User: What chemical problem does the site on this DUF1878 domain-containing protein pose for an 89-residue minibinder?

Target: MIQLLKYQIKLMKMFIDGDTYPYFMYLLDHDIHEEQSSIINDILIIFNHRMKSDLREYINENSEMINKLTSKLKHFNISEESLFSENPPTFNEFKEYTDQIMPEHVNAKYLLISLERQSMFKDLSTFLLTDAEDHLSTN

Starting binder: MSEEQKQKAQQIEQVLENMVRDLESDEADGGDDDEVRRLLILAKEMLEKFRRFIDGYDNGDDAGAADLFAEFMSLLQEFEDVVEELENS

Folding the sequences together gives this model.
């Protein structure tokens, strides 16, 4: 029994290894709590709609989600005017939000890399990572 | 999920299902081993959390899926710790 259970544990670890879930592993490795990841996920949804230029329609159709997000953001120095603007998002804006929401040791660029590697918000993650490279020479 | 992620998730789920069946068979034969009962409870919790993780991720509940993934990984670590206790006793 014990050797069979040890083998089954090893098999599951092998299937998890090799970057199967790099974003979820990043959250776990950095002690990122569900509340923090939920807020960042909502911000990424807003950013995605800013990039698609359909944010106003999204807000009108999703008032409950927007109200909950706005309430959560009261504890941070995040401008609702900036977040819900129709301008395309930037890496610096994302970094400003993650610096307030995430644990101090979390790097905004590596967070985006983990999202891109897991194909979560892929177009947005790639867009923001490209913007980050343009900003490294000025930040 | 990607097709590779789906295949690996199905493999993990199958291992968990086999693990539960093997522990249920051992409990029925042995009856009263508290450690085997603890392992069976943990294995059932792992299977439940992993199934909910798949459902959440497939339905676009990414934050919920991340939390369920973390819960599953914590249960897996506890399960491994109990197996090591049994091996060393």
């Amino acid at each position: 029994m014990i050797q069979l259970l040890k083998y089954q544990i090893k098999l599951m670890k092998m299937f998890i290894d090799g970057d199967t879930y790099p974003y979820f592993m990043y959250l776990l490795d950095h002690d990122i709590h569900e509340e923090q990841s939920s807020i960042i996920n909502d911000i990424l949804i807003i950013f995605n709609h800013r990039m698609k230029s359909d944010l106003r329609e999204y807000i009108n159709e999703n008032s409950e989600m927007i109200n909950k997000l706005t309430s959560k953001l009261k504890h941070f120095n995040i401008s609702e005017e900036s977040l819900f603007s129709e301008n395309p998002p930037t890496f610096n804006e994302f970094k400003e939000y993650t610096d307030q929401i995430m644990p101090e040791h979390v790097n905004a660029k590596y967070l985006l890399i983990s999202l891109e590697r897991q194909s979560m918000f892929k177009d947005l993650s790639t867009f923001l990572l490209t913007d980050a490279e343009d900003h490294l020479s000025t930040n | 999920m990607s097709e590779e992620q789906k295949q690996k998730a199905q493999q993990i789920e199958q291992v968990l299902e086999n693990m539960v069946r093997d522990l249920e068979s051992d409990e029925a034969d042995g009856g009263d081993d508290d450690e085997v009962r603890r392992l069976l409870i943990l294995a059932k919790e792992m299977l439940e959390k992993f199934r909910r993780f798949i459902d959440g991720y497939d339905n676009g509940d990414d934050a919920g899926a991340a939390d369920l993934f973390a819960e599953f990984m914590s249960l897996l670590q506890e399960f491994e710790d109990v197996v090591e206790e049994l091996e060393n006793s």

Expert: The binder has to cover a greasy helical surface, including target L5, I9, M12, F15, I16 and F24, while accommodating charged neighbours such as K6, K13 and E34. It does so mainly with helices 1 and 3. Nothing here is measured in a lab: structures are predicted, and each outcome is a computed judgement of the interface.

User: The first round edits the binder with F53→D, D67→I and F69→Y. Is that an improvement or a regression?

Expert: A large predicted regression. In the starting design, F53 on helix 2 and F69 on helix 3 both rest against target Y21 and F24, with F69 also reaching I16 and M25. Binder D67 sits near the like-charged target E34. The variant has no reliable pose, so its contacts are unknown. Putting a charge and a hydroxyl into a hydrophobic patch plausibly costs more than relieving that repulsion gains. The starting design remains the incumbent.

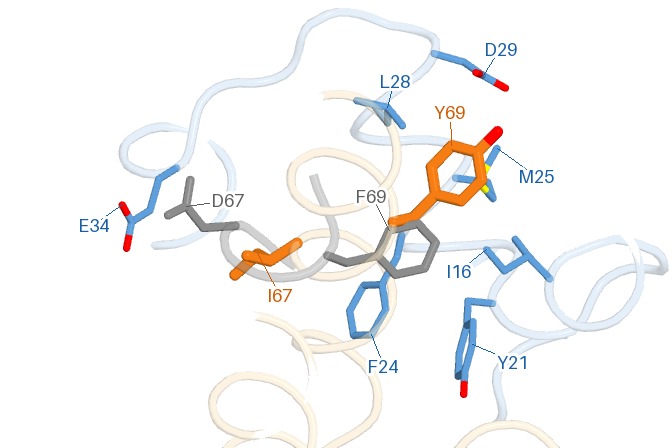
F69→Y and D67→I are laid onto the earlier pose near target Y21, F24 and E34, with old side chains gray, new ones orange and target residues blue. Dashes in these pictures mark polar contacts in a single prediction; a bond that most other predictions lack is treated as absent in the text.

User: Evaluate V15→H, L16→I and F79→I against the incumbent.

Expert: The variant probably matches it in predicted binding. On helix 1, H15 hydrogen-bonds to target Q8 and adds contact with F15, while I16 still meets target M12. On helix 3, I79 loses target L5 and only grazes I9. Gains and losses may cancel, and the edits are dropped.

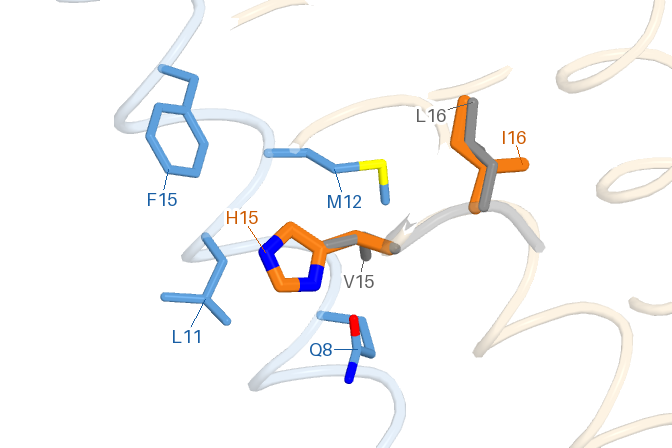
V15→H and L16→I are shown with target Q8, L11, M12 and F15.

User: With A63→G and A66→I, does the binder become less sticky?

Expert: No, it is predicted to become much stickier. These helix 3 alanines touch target S38 and F24, respectively. After the edits, the G63 backbone hydrogen-bonds to target N41, and I66 nestles among target Y23, N41, M120 and F121. Glycine may allow a closer approach while isoleucine fills a largely hydrophobic pocket, though their effects cannot be separated. Contacts shift elsewhere too: binder K8 gains a salt bridge to target D17, and binder F53 and F69 leave target Y21. This becomes the incumbent.

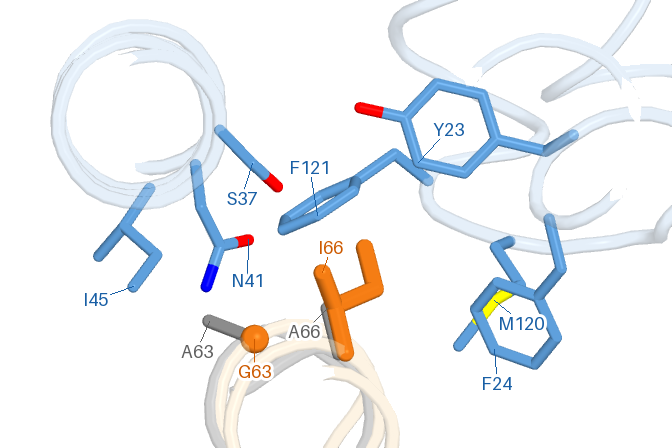
A66→I and A63→G are shown near target Y23, N41, M120 and F121, with the old binder laid onto the new pose.

User: Are D34→P, L47→A and D67→R a gain or a loss for binding?

Expert: Seemingly a gain, by prediction. In the incumbent, binder D67 hydrogen-bonds to target N41 but lies near the negative D42. R67 forms a salt bridge with that aspartate instead. Turning repulsion into attraction is a likely explanation, although the helix 2 edits, with no steady target contact, could act indirectly. All three are carried forward.

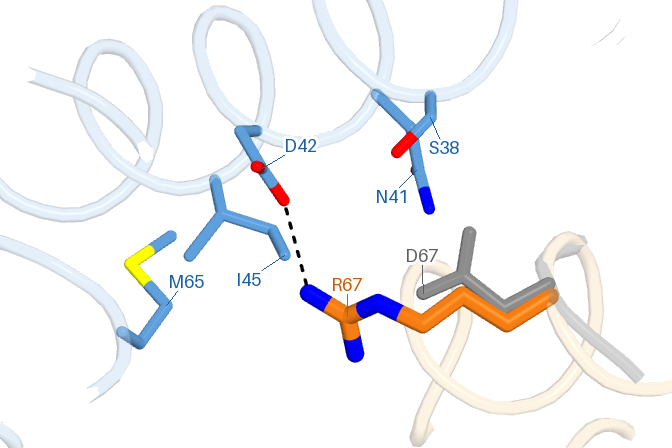
D67→R is shown with target S38, N41 and D42.

User: Explain what D22→E, E80→A and E87→D do to binding.

Expert: They leave predicted binding about unchanged. Binder E22 loses the hydrogen bond to target Q8, and A80 loses the salt bridge to target K13. D87 gives up target Q3 but still pairs with K6. The lost polar links seem dispensable, perhaps because water competes for them. The incumbent stays.

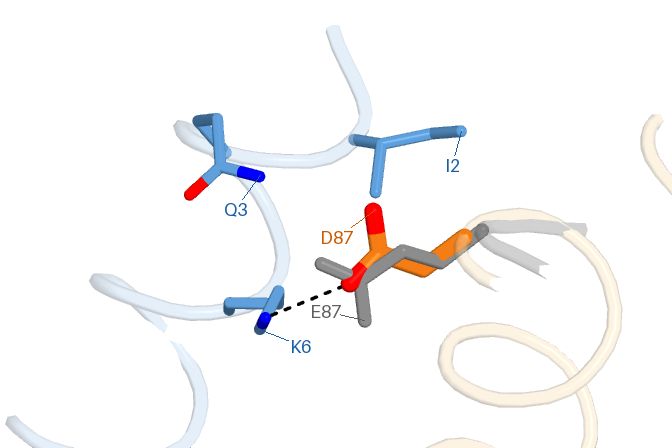
E87→D is shown with target I2, Q3 and K6.

User: Do E13→L and A70→V weaken binding?

Expert: No, modelled binding looks unaffected. Binder position 13 has no lasting target contact either way. On helix 3, V70 presses against target E34, which alanine only brushes, but a nonpolar group may gain little from a charged partner. Neither edit is kept.

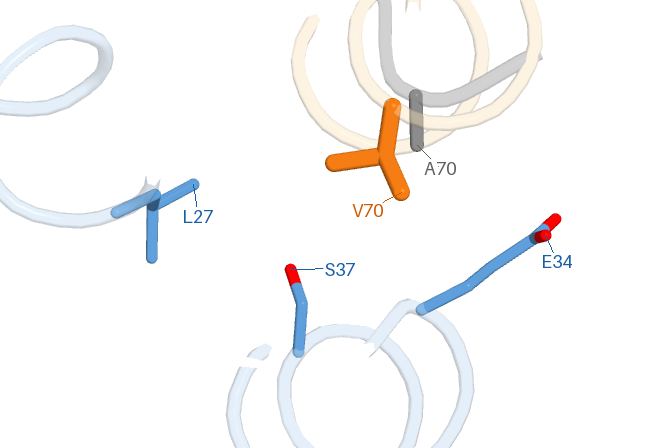
A70→V is shown with target L27, E34 and S37.

User: Is S74→T with E87→A an improvement or a regression?

Expert: Neither; it is predicted to perform on par. T74 adds a hydrogen bond to target E34. Near the end of helix 3, A87 keeps target I2 but loses the bonds to Q3 and K6. These changes may offset each other or both be minor, and the incumbent stands.

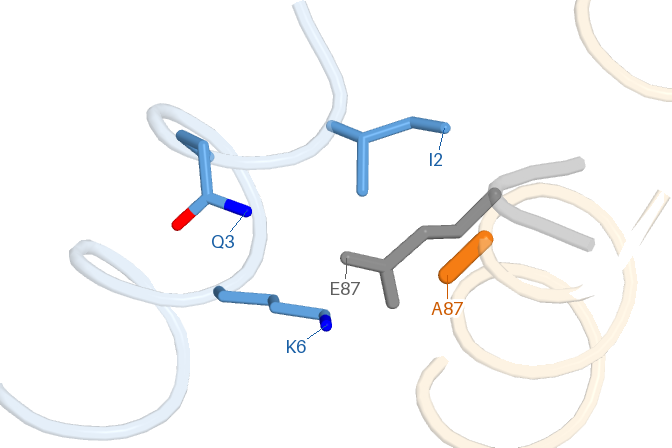
E87→A is shown beside target I2, Q3 and K6.

User: How do E4→K, A70→V and S74→T compare with the incumbent?

Expert: They are expected to match it. Early in helix 1, K4 loses the glutamate's hydrogen bond to target T20, while binder V70 and T74 both engage target E34. The trade brings no evident benefit and is not kept.

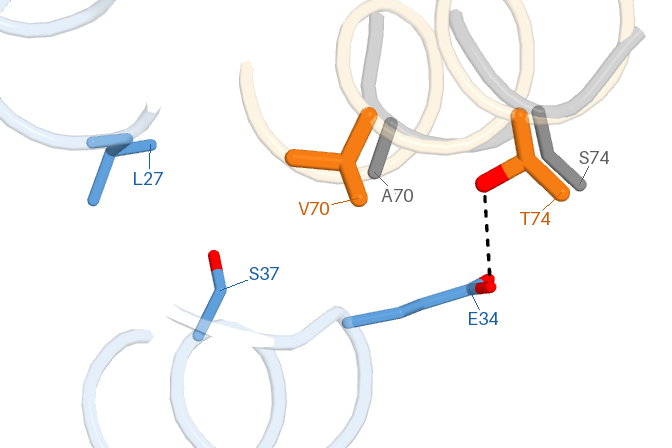
A70→V and S74→T are shown with target L27, E34 and S37.

User: Do L16→A and Y57→A make the binder less sticky?

Expert: No, it is modelled as equally sticky. Binder A16 scarcely reaches target M12. On helix 2, A57 loses the tyrosine's hydrogen bond to the target Q118 backbone and most contact with M120. Neither large side chain seems essential, though new contacts, such as binder M19 with target I9, may compensate. The incumbent stays.

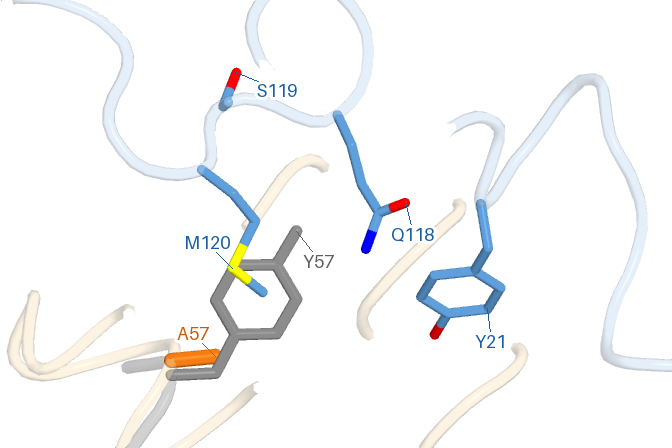
Y57→A is shown with target Y21, Q118 and M120.

User: Is L16→A with A70→V a gain or a loss?

Expert: Seemingly a wash in the predictions. A16 again withdraws from target M12, and V70 meets target E34. Binder M19 picks up target I9 and M12, so this flexible neighbour may cover for the missing leucine. Nothing is carried forward.

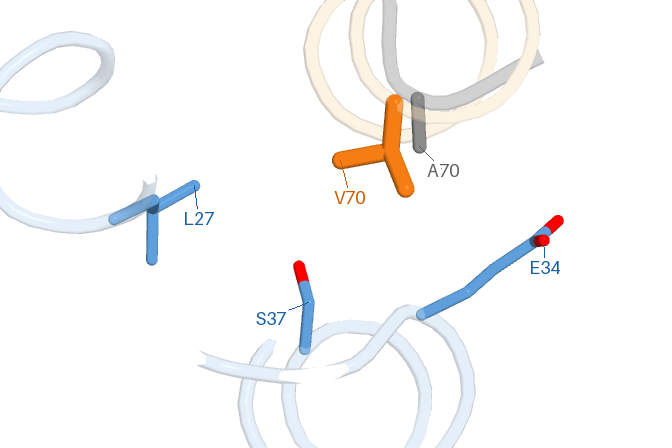
A70→V is shown beside target L27, E34 and S37.

User: What do E4→K, E13→L and E71→Q do to binding?

Expert: They leave computed binding much the same. K4 trades a hydrogen bond with target T20 for glancing contact with D19 and T20. Binder positions 13 and 71 have no steady partners before or after. That hydrogen bond again looks optional, and the incumbent holds.

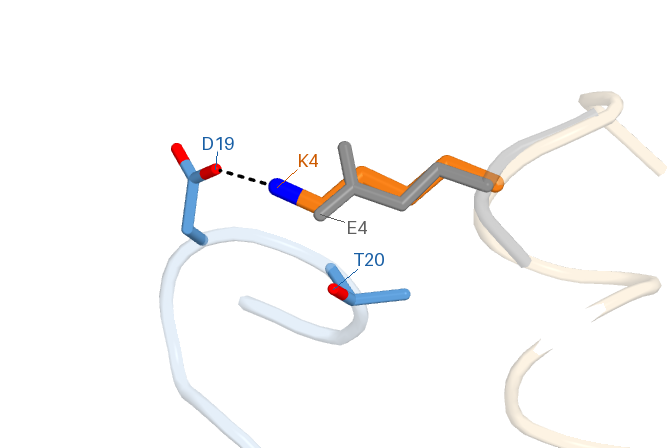
E4→K is shown with target D19 and T20.

User: Do V15→I, D26→A and F69→L weaken binding?

Expert: Yes, the predicted loss is large. I15 keeps valine's partners and adds target F15, and A26 still touches target M1. L69 retains target F24 but loses I16. Along helix 1, binder D22 and L23 also lose their hold on target L4, Q8 and L5. Leucine may underfill the ring's space, or the bulkier I15 may displace helix 1; this round isolates neither. The edits are dropped.

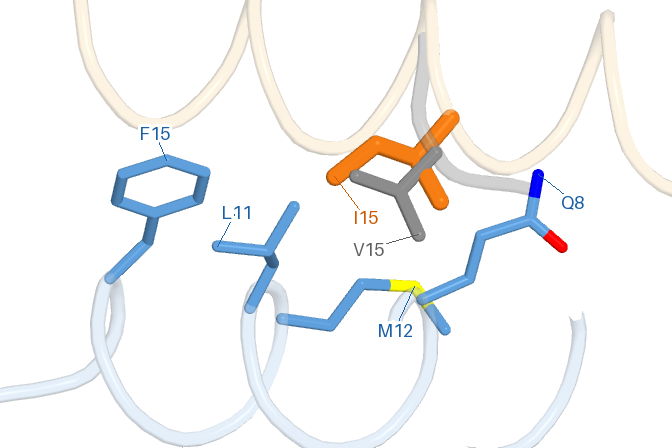
V15→I is shown with target Q8, L11, M12 and F15.

User: Is Q11→M with D58→S an improvement or a regression?

Expert: Neither; the prediction puts it on par. Binder M11 lies against target F15 just as glutamine does, so extra hydrophobicity seems to add little there. Binder position 58 makes no steady contact in either form. The incumbent stays.

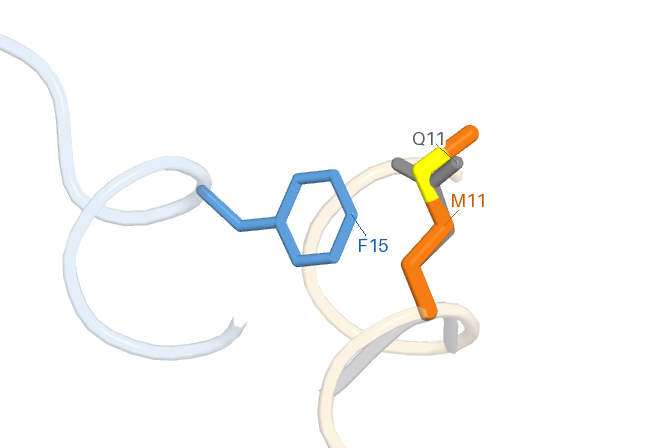
Q11→M is shown with target F15.

User: Evaluate D26→E, A70→V and S74→T.

Expert: The variant probably matches the incumbent, as modelled. The longer E26 keeps contact with target M1. V70 and T74 engage target E34 again, while binder Q5 loses its hydrogen bond to the target Q118 backbone, possibly offsetting any gain. None is kept.

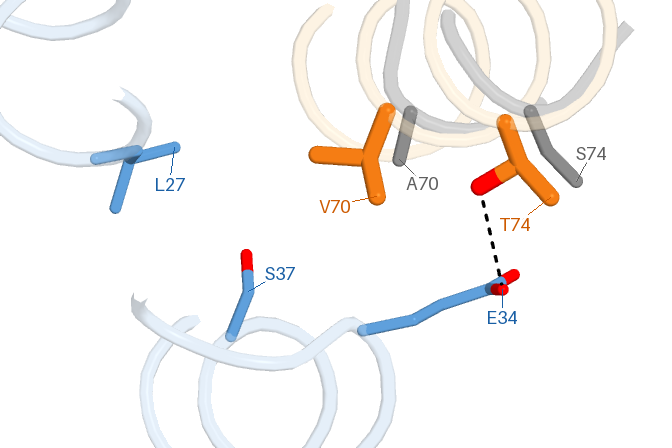
A70→V and S74→T are shown beside target L27, E34 and S37.

User: With Q11→K and Y57→A, is the binder less sticky?

Expert: No, it is predicted to be equally sticky. K11 still leans on target F15, plausibly through its hydrocarbon stem. A57 lets go of target Q118 and M120, further suggesting that the tyrosine contributes little. The incumbent stands.

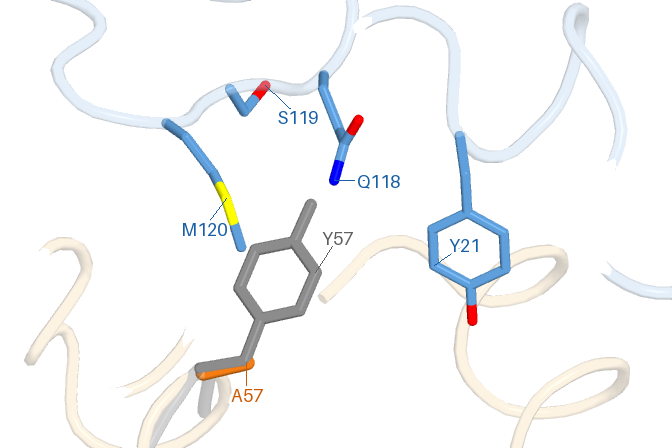
Y57→A is shown beside target Q118, S119 and M120.

User: Is pairing Y57→A with E87→A a gain or a loss?

Expert: Seemingly neither, by prediction. The hydrogen bonds to target Q118 and Q3 and the salt bridge to K6 disappear, leaving only faint contacts. Losing them together suggests that the interface draws its strength from elsewhere. The pair is not adopted.

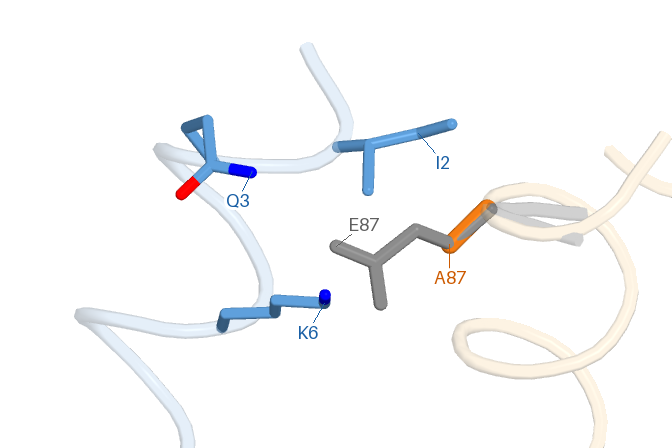
E87→A is shown with target I2, Q3 and K6.

User: Explain the effect of Q7→E, D26→E and A70→V.

Expert: They leave expected binding unchanged. Binder position 7 has no steady partner, and E26 stays on target M1. V70 meets target E34, but binder E71 now lies near that same negative charge, which may cancel any benefit. The incumbent holds.

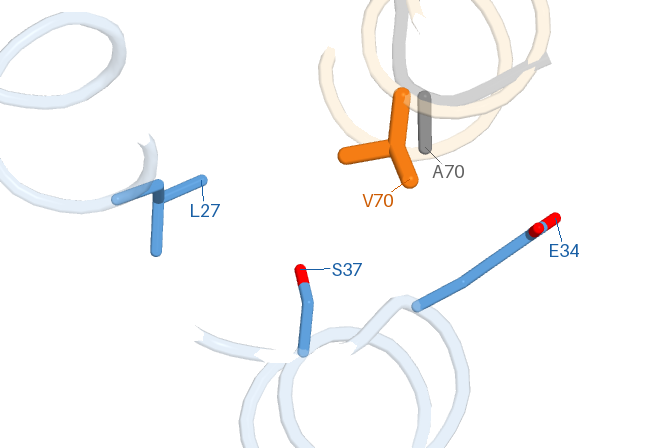
A70→V is shown near target L27, E34 and S37.

User: Do L16→A and F53→Y weaken binding?

Expert: Yes, they are predicted to. A16 loses most contact with target M12, while Y53 still rests on target F24. Since L16→A is tolerated in earlier rounds, suspicion falls on the added hydroxyl, which may suit this hydrophobic spot poorly. The contacts alone do not explain the loss. The incumbent stays.

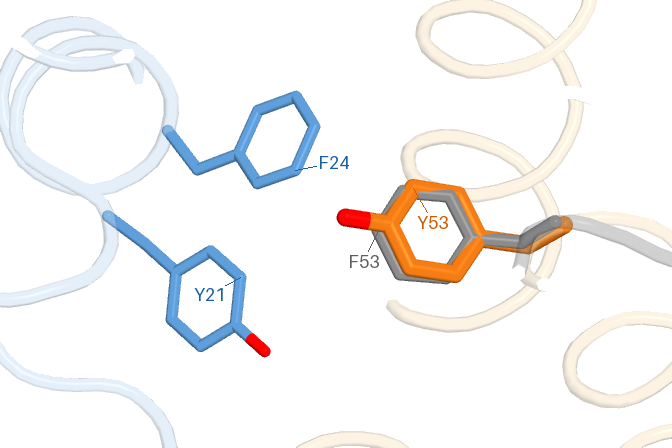
F53→Y is shown with target Y21 and F24.

User: Are E4→Q, F53→I and Y57→T an improvement or a regression?

Expert: A predicted regression. Q4 keeps the hydrogen bond to target T20, I53 still touches target F24, and T57 loses target Q118 and only skims M120. Binder positions 4 and 57 tolerate other edits, so a reasonable inference is that branched isoleucine fits against target F24 less well than a flat ring. These edits are dropped.

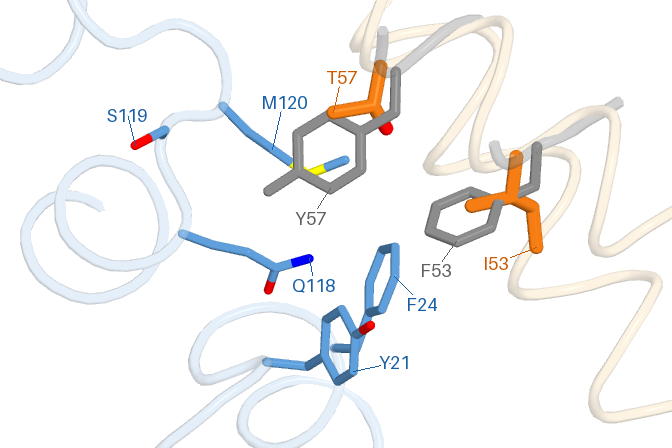
Y57→T and F53→I are shown with target Y21, F24, Q118 and M120.

User: Which design is best overall?

Expert: The incumbent from the fourth round, carrying D34→P, L47→A, A63→G, A66→I and D67→R. It is predicted to bind far better than the start, with a confidently modelled interface.

Final binder: MSEEQKQKAQQIEQVLENMVRDLESDEADGGDDPEVRRLLILAKEMAEKFRRFIDGYDNGDDGGAIRLFAEFMSLLQEFEDVVEELENS

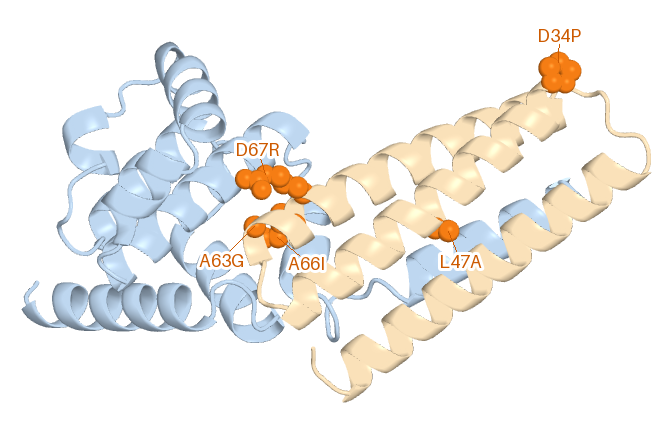
The final complex is shown with the target pale blue, the binder pale orange and side chains that differ from the start as orange spheres.

User: What does this target want from a binder?

Expert: The predictions favor a helix 3 that combines glycine at 63 beside target N41, a branched hydrophobic residue at 66 against target Y23, M120 and F121, and a positive charge at 67 facing target D42. They also favor keeping phenylalanine at binder 53 and 69 against target F24. Every variant replacing either fares worse, though always alongside other edits. Binder I12, V15, M19 and L76 cover the target's first helix, but their individual contributions are untested.

Binder positions 4, 11, 16, 57, 80 and 87 appear tolerant, and extra contact with target E34 brings no predicted gain. The predictions argue against an acid facing target D42 and against polar or smaller replacements for the two phenylalanines, and they suggest caution with isoleucine at binder 15.